# Shaping a nanobody against a dienelactone hydrolase family protein

The starting design is a nanobody (VHH) that sits against a dienelactone hydrolase family protein from Nocardiaceae, using its CDR2 and CDR3 loops. Every structure and outcome here is a model's prediction, and none was measured.

Target sequence: MTTPLTTVPAEGAVRGGIVVLQEAFGITDHIVDVCNRFAAAGWTAVAPHLFHRKGDPILAYDDLETALRLVHSLVGTELDEDVDAALASLASAGIEAQNTAVVGYCMGGSVAFHTAVRRSLGAAITYYGGGITNGRFGYPAMVDEVAELQTPWLGHFGDIDKGIPVDQVEALRAATDSTRTDTAIDRYATADHGFNCNDRPAVFNEAASALAWTRTFDWMEGHRPQQ

Starting binder: DVQLVESGGGLVNPGGSLRLSCAASGRTLSEYPTGWFRQAPGKEREFVVAILVGDITLDAVSLEGRFTISRDNAKNTVYLQINSLRPEDTAVYYCASADYGARWFYDDPNYYDYWGQGTLVTVSS

Predicted complex (target, then binder):
Amino acid sequence: MTTPLTTVPAEGAVRGGIVVLQEAFGITDHIVDVCNRFAAAGWTAVAPHLFHRKGDPILAYDDLETALRLVHSLVGTELDEDVDAALASLASAGIEAQNTAVVGYCMGGSVAFHTAVRRSLGAAITYYGGGITNGRFGYPAMVDEVAELQTPWLGHFGDIDKGIPVDQVEALRAATDSTRTDTAIDRYATADHGFNCNDRPAVFNEAASALAWTRTFDWMEGHRPQQ
Amino acid sequence: DVQLVESGGGLVNPGGSLRLSCAASGRTLSEYPTGWFRQAPGKEREFVVAILVGDITLDAVSLEGRFTISRDNAKNTVYLQINSLRPEDTAVYYCASADYGARWFYDDPNYYDYWGQGTLVTVSS
Repeated sequence: MTTPLTTVPAEGAVRGGIVVLQEAFGITDHIVDVCNRFAAAGWTAVAPHLFHRKGDPILAYDDLETALRLVHSLVGTELDEDVDAALASLASAGIEAQNTAVVGYCMGGSVAFHTAVRRSLGAAITYYGGGITNGRFGYPAMVDEVAELQTPWLGHFGDIDKGIPVDQVEALRAATDSTRTDTAIDRYATADHGFNCNDRPAVFNEAASALAWTRTFDWMEGHRPQQ
Repeated sequence: DVQLVESGGGLVNPGGSLRLSCAASGRTLSEYPTGWFRQAPGKEREFVVAILVGDITLDAVSLEGRFTISRDNAKNTVYLQINSLRPEDTAVYYCASADYGARWFYDDPNYYDYWGQGTLVTVSS
């Protein structure tokens, strides 16, 4: 079975490539917009369709029952296969691993962290990804994997996100003492789960989103090879 | 003070049905996730079914739809209807409520903040 990919080629000179990992609602207009923003900044964006084994639906944000059942049906080894298909696509386009990033949002943020454990890339970024103190999708808890990070990793977490409590985020920060790989965690005092999603006004936090975008681009550029 | 009190446990015959209740004080259950868990002797606490904010219900697939959750908002009480009871359903049944957005982790007991004392269900063999 071939993983469907949404690809947005970089505009202008290619800085690198980025795998964009979806939220629990499919490859929504928001995820495509995220791909477009990376591409406009010179990063060829590839979003693997993580729901493709379940009919590849795109869900309304209020269809929470379907979204929750889909997310709980996901299998980590199948998710890894899908991420690897996206990485292979970037490699086939001539983009070296050290110029490749992975970013994920919500469930995709959890997958991005695990990708940073199992692959050596330029950068990895998690936006509000759970699974910090307990495992997810069959992956170990992040605190138990952080010592094995191979990719510089940046986490963005909102302090009012009830699904990812501050004490778990700080436990993860403490656990980063166990890795030699570069890591950072940014917390946003007034931001909730989904704070980067401008298609959801109830959770969108413009100030936090803008800071996180700036920090994400700085992280990606700062971990590119200097040659 | 959030308190959860389970009731309705007892001895039942195989194939029978039972309804458990979880009455809450100190919070309005419709505003938080509520889950039913069970623990058989010598086993880990196991997810049964949850009702989330917005009345979304999610059950453990392994239990084959035999366990149904409902809520009476006027009584601030959550129910567990257990049908087609089997001897392996013998366990202490716990009601739990979460402060966190346990929505994405509704089946993980570590994401629940308040627990009842449990009520024993025994299915005769």

Numbering is sequential along each chain, with no antibody scheme. Residues belong to the binder unless marked as the target's.

In CDR2, I56 and L58 lie along a target helix carrying L64, E65, L68 and R69, and D59 forms a salt bridge with target R69. In CDR3, Y100 and G101 meet the target loop around K162, while R103, W104, Y106 and D107 contact the helix. F105, N110 and Y111 reach the target loop bearing N134 and R136.

## Variant 1

Q: L52 grazes target L68, and Y100 rests against target K162 and P165. Is L52F/Y100T bad news for predicted binding?

A: Yes, predicted binding suffers, and the start remains the running best. The model cannot place this variant reliably, so contacts offer no explanation.

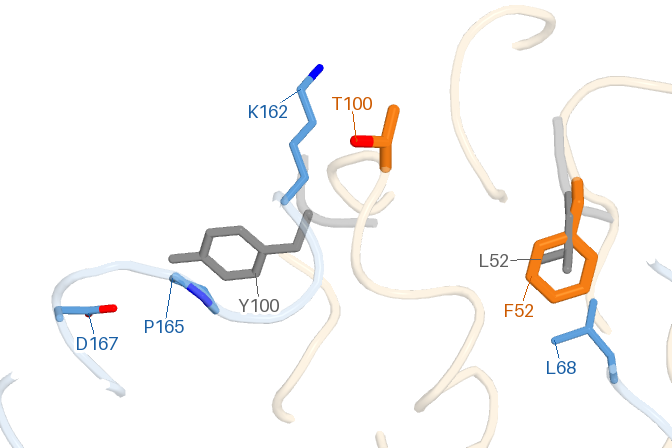
Y100T and L52F are laid onto the earlier pose near target L68, K162 and P165, with old side chains gray, new ones orange and target residues blue. These views use one predicted model apiece and draw its polar contacts as dashes; a bond that most other predictions lack is treated as absent in the text.

## Variant 2

Q: G101 forms a backbone-to-backbone hydrogen bond with target K162, and D107 touches target H72. Does G101S/D107S weaken or strengthen modelled binding?

A: Neither; modelled binding is about steady, and the start stays. S101 trades the backbone bond for contact with target G163, while S107 hydrogen-bonds to target H72. These changes may offset each other.

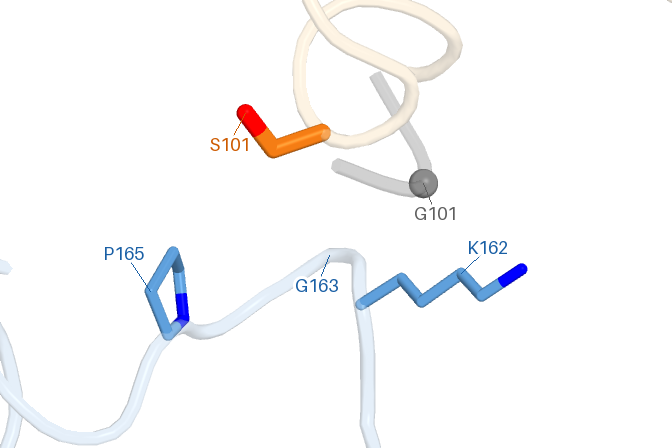
G101S is shown with target K162, G163 and P165.

## Variant 3

Q: L52 grazes target L68, L58 lies against target L68 and R69, and R103 against target L64 and L68. Predicted gain, loss or no change from L52I/L58K/R103W?

A: A large predicted loss, so the swaps are dropped. No reliable pose emerges. A lysine beside target R69 could be repelled, but no swap can be singled out.

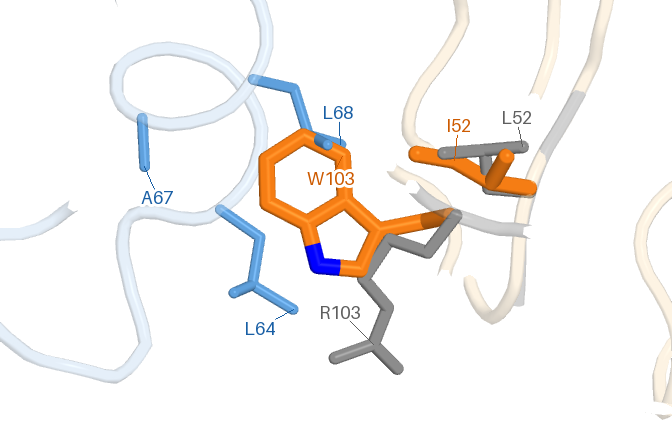
R103W and L52I are laid onto the earlier pose near target L64, A67 and L68.

## Variant 4

Q: P33 in CDR1 and D113 in CDR3 have no stable target contact. Would P33A/D113T hurt the binder's predicted grip?

A: No, it is predicted to improve it, and this becomes the running best. Neither new residue holds the target, and Y111 slips off target N134. Contacts do not explain the gain; a change in loop shape might.

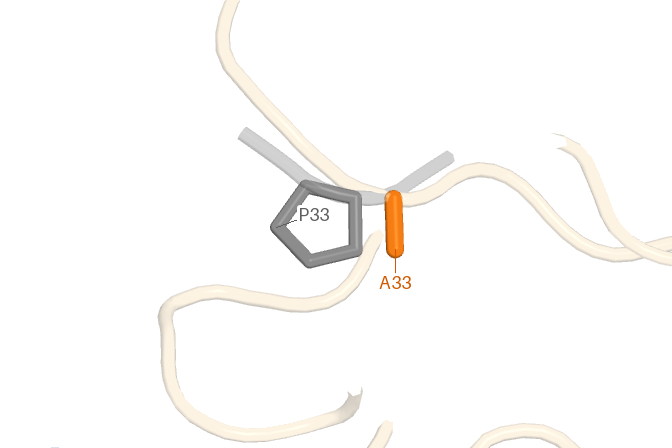
P33A is shown with no target residue close enough to draw.

## Variant 5

Q: L52 grazes target L68, while Y106 now rests on target H72 and hydrogen-bonds to it. Is L52D/Y106F bad news for computed binding?

A: Yes, computed binding falls, and variant 4 stays. D52 makes no stable contact and F106 only brushes target H72, although L58 gains target H72 and F105 gains target I164. Looser coverage of the helix, or a charge replacing leucine, may be responsible.

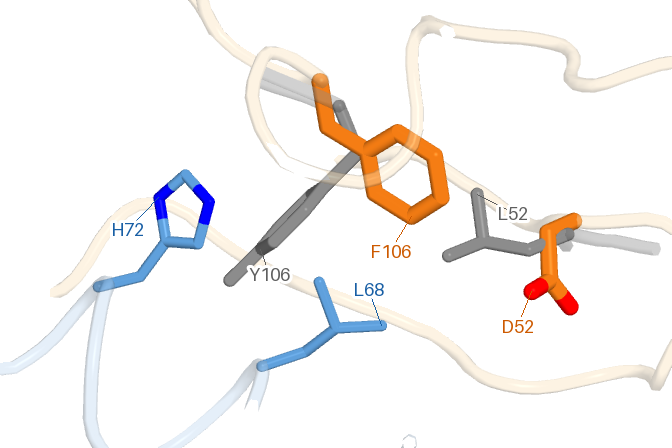
Y106F and L52D are shown with target L68 and H72.

## Variant 6

Q: G101 now only skims target K162 and G163, and Y111 skims target G163 and Q168. Does G101R/Y111D weaken or strengthen predicted binding?

A: It greatly weakens predicted binding and is dropped. The pose is too uncertain to read. Arginine could crowd or repel target K162, but that is conjecture.

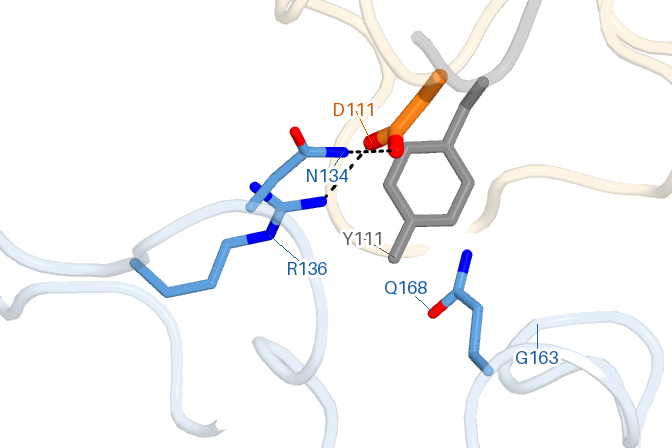
Y111D is shown with target N134, R136, G163 and Q168.

## Variant 7

Q: Y106 touches and hydrogen-bonds to target H72, and Y111 skims target G163 and Q168. Modelled gain, loss or no change from Y106W/Y111E?

A: A modelled gain, giving a new running best. W106 spans target L68 and H72, and E111 hydrogen-bonds to target N134. D59 picks up a backbone hydrogen bond to target R69 as T57 loses one. W104 leaves target A24 for target C106 and R136, and L58 leaves target L68. The broader ring and the new polar link plausibly help, though their shares are unknown.

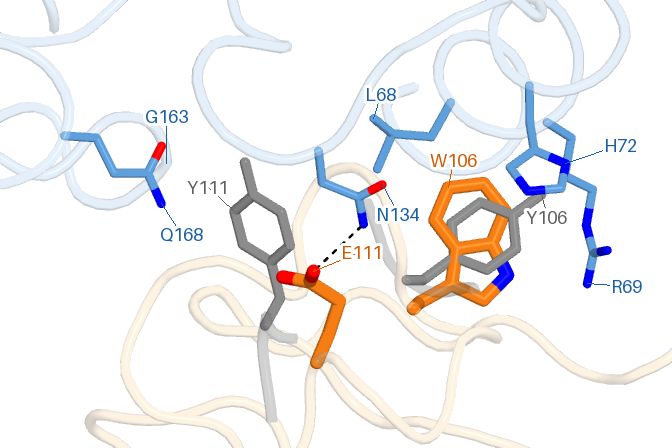
Y106W and Y111E are shown with target L68, H72 and N134.

## Variant 8

Q: Y100 rests on target K162, and W104 contacts target L68, C106, R136 and H193. Would Y100H/W104L hurt the predicted grip?

A: Yes, it is predicted to weaken binding, so variant 7 stays. H100 lies against target P165, L104 meets only target V71, and D108 loses its hydrogen bond to target N134. In this setting, the smaller leucine may leave space unfilled.

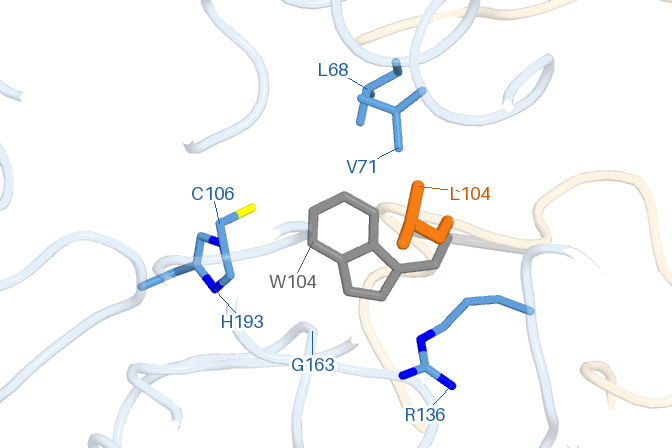
W104L is shown with target L68, V71, C106, R136 and H193.

## Variant 9

Q: Y100 and W104 sit as before, and R103 grazes target L68 and H193. Is Y100H/R103W/W104L bad news for predicted binding?

A: No, good news: predicted binding rises, and this becomes the running best. W103 bridges target L68 and G163, L104 meets target G130 and R136, and H100 brushes target K162 and P165. Only R103W separates this from variant 8, so it earns the credit in this background. Its ring may replace the bulk lost next door. The same swap accompanied a loss in variant 3, so its partners appear to matter.

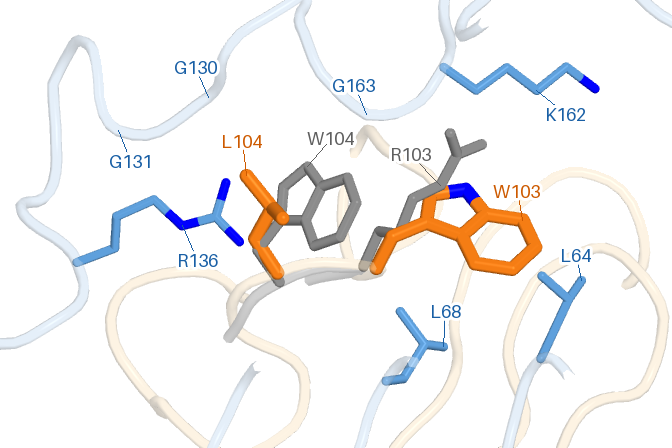
W104L and R103W are shown with target L68, G130, R136 and G163.

## Variant 10

Q: V53 grazes target K162, W103 bridges target L68 and G163, and L104 touches target G130 and R136. Does V53M/W103V/L104V weaken or strengthen computed binding?

A: It sharply weakens computed binding; variant 9 stays. M53 has no stable contact, V103 only brushes target L68, and V104 shifts to target L68 and V71. F105 and W106 find new contacts, but the backbone bonds from D59 to target R69 and from G101 to target K162 vanish. The valines are probably too short to span helix and loops.

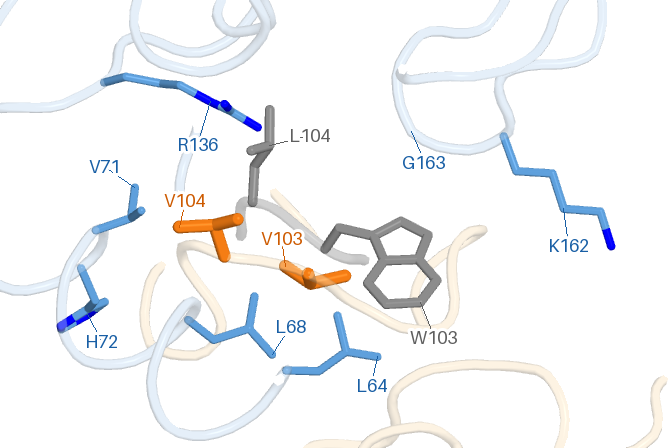
L104V and W103V are shown with target L68, V71, R136 and G163.

## Variant 11

Q: T57 grazes target E65, D59 holds target R69 by a salt bridge and a backbone hydrogen bond, and L104 touches target G130 and R136. Predicted gain, loss or no change from T57N/D59S/L104A?

A: A predicted loss, and the swaps are dropped. N57 still grazes target E65, S59 keeps only the backbone bond, and A104 retains only target R136. Losing the charge pair and some nonpolar bulk could each cost something.

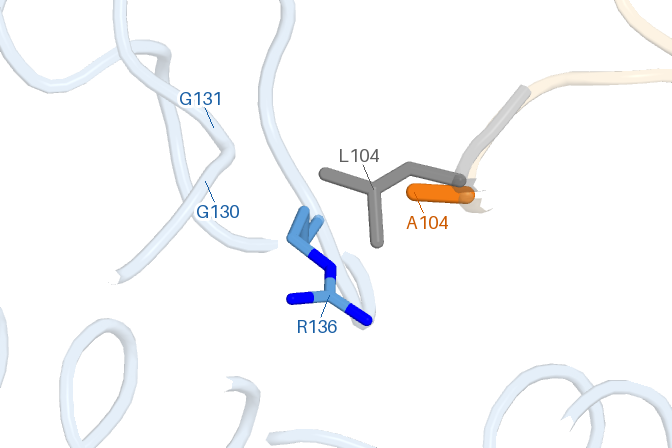
L104A is shown with target G130, G131 and R136.

## Variant 12

Q: T57 grazes target E65, and A102 has no stable target contact. Would T57K/A102P hurt the modelled grip?

A: Yes, modelled binding weakens, leaving variant 9 in place. K57 skims target E65 and R69 without forming a salt bridge, and P102 stays off the target. L104 moves from target G130 to V71, hinting that proline may reshape CDR3.

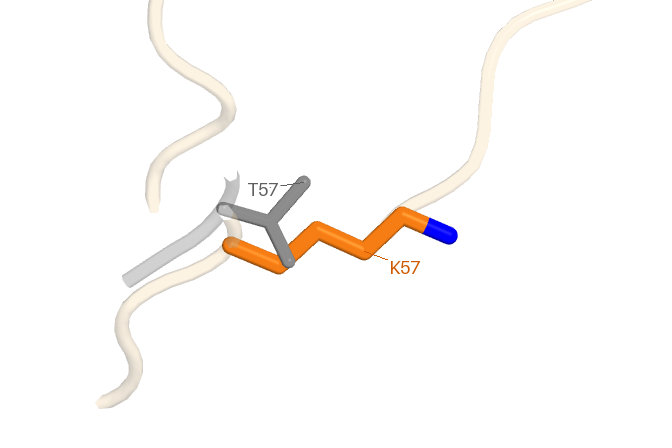
T57K is shown with no target residue close enough to draw.

## Variant 13

Q: G101 bonds to the backbone of target K162, and E111 hydrogen-bonds to target N134. Is G101A/E111R bad news for predicted binding?

A: Yes, predicted binding suffers, and neither swap is kept. A101 loses the backbone bond. R111 still bonds to target N134, but D108 no longer does, and F105 leaves target G135 and R136. The added methyl, or a positive charge near target R136, may unsettle the loop.

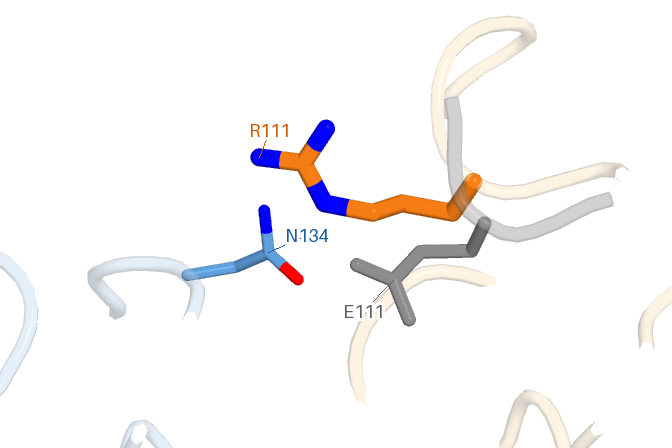
E111R is shown with target N134.

## Variant 14

Q: T57 grazes target E65, and G101 bonds to the backbone of target K162. Does T57K/G101Q weaken or strengthen expected binding?

A: It greatly weakens expected binding; variant 9 stays. K57 merely brushes target E65, and Q101 touches target K162 without the backbone bond. I56 also loses target E65, and L104 loses target G130. Glutamine may be awkward where glycine allowed a close approach.

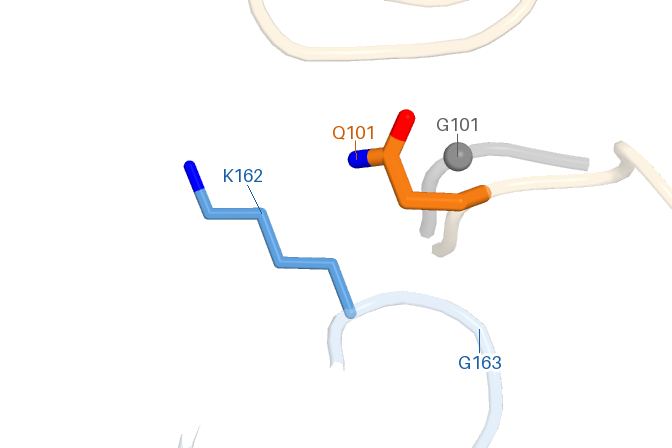
G101Q is shown with target K162 and G163.

## Variant 15

Q: W103 bridges target L68 and G163, and F105 lies along target N134, G135 and R136. Computed gain, loss or no change from W103Y/F105G?

A: A computed gain, making this the running best. Y103 keeps the bridge and adds target K162, while G105 has no stable contact. E111 gains a salt bridge with target R136 and D107 meets target H72, though D108 loses its bond to target N134. Removing the phenyl ring may open access to target R136, but neither swap is tested alone.

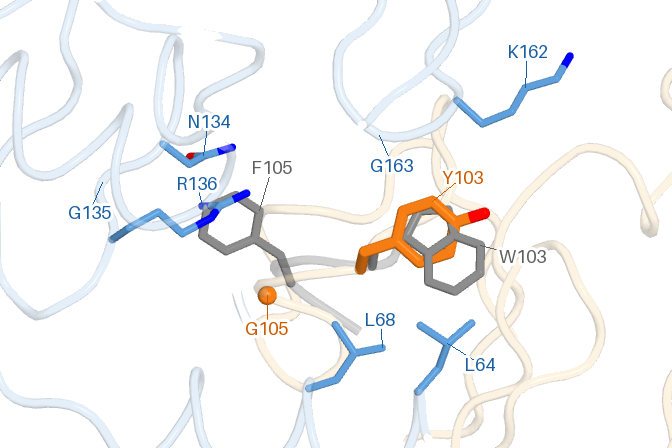
W103Y and F105G are shown with target L68, N134, R136, K162 and G163.

## Variant 16

Q: In this background, T57 again grazes target E65 and G101 bonds to the backbone of target K162. Would T57K/G101Q hurt the predicted grip here?

A: Yes, predicted binding weakens, though less steeply than in variant 14, and variant 15 stays. K57 still only brushes target E65. Q101 keeps the backbone bond and touches target K162 and G163, but Y103 loses target K162. Glutamine may compete with the tyrosine for room.

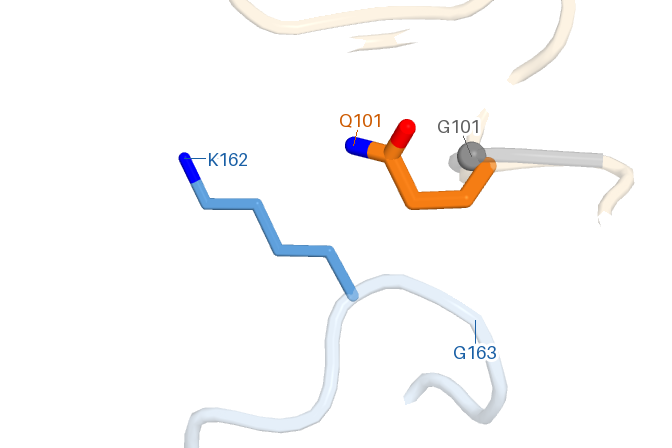
G101Q is shown beside target K162 and G163.

## Variant 17

Q: I56 lies against target L64, E65 and L68, and L58 against target E65 and R69. L104 touches target V71 and R136, with a backbone hydrogen bond to the latter. Is I56Y/L58F/L104I bad news for modelled binding?

A: Yes, modelled binding drops steeply, and the swaps are discarded. Y56 loses target L68, F58 gains it, and I104 lacks the backbone bond. D59 loses its bonds to target R69, and D107 loses its close fit against target H72. The larger rings may displace CDR2, and isoleucine's branching may disturb CDR3.

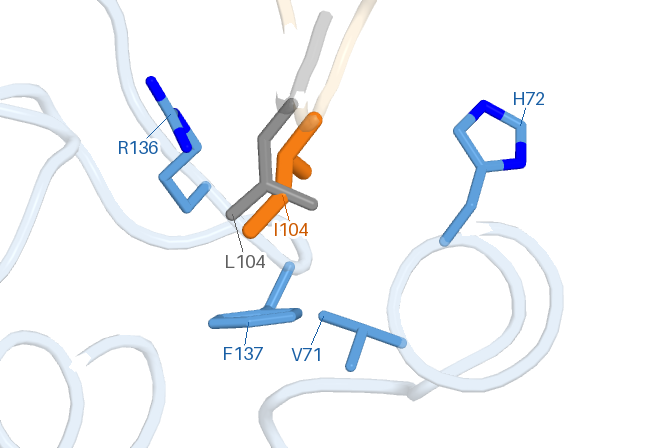
L104I is shown with target V71, H72, R136 and F137.

## What this target wants

Variant 15 is the overall best, predicted to bind far better than the start through a confidently modelled interface. It carries P33A/Y100H/R103Y/W104L/F105G/Y106W/Y111E/D113T.

Final binder: DVQLVESGGGLVNPGGSLRLSCAASGRTLSEYATGWFRQAPGKEREFVVAILVGDITLDAVSLEGRFTISRDNAKNTVYLQINSLRPEDTAVYYCASADHGAYLGWDDPNEYTYWGQGTLVTVSS

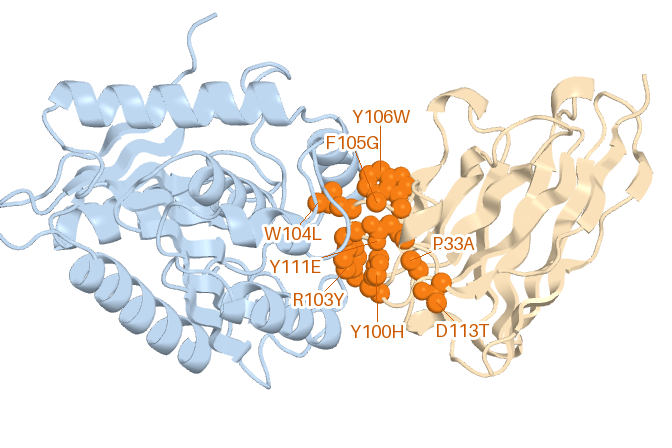
The final complex shows the target in pale blue, the binder in pale orange and side chains that differ from the start as orange spheres.

Along the target helix, the predictions favor aliphatic side chains at 56 and 58, an acid at 59 facing target R69, a broad ring at 106 over target L68 and H72, and a small hydrogen-bonding residue at 107.

Toward the target loops, they favor an aromatic at 103 spanning target L68 and G163, paired with leucine at 104 against target V71 and R136. Glycine suits 101, where the backbone meets target K162, and H100 rests on target P165. Glutamate at 111 engages target N134 and R136, while 105 can do without a side chain.

The predictions disfavor variants with rings at 56 and 58, lysine at 57 or 58, long side chains at 101, arginine at 111, or reduced bulk at 104 without a ring at 103. These swaps all came in combinations, so each warning is an inference.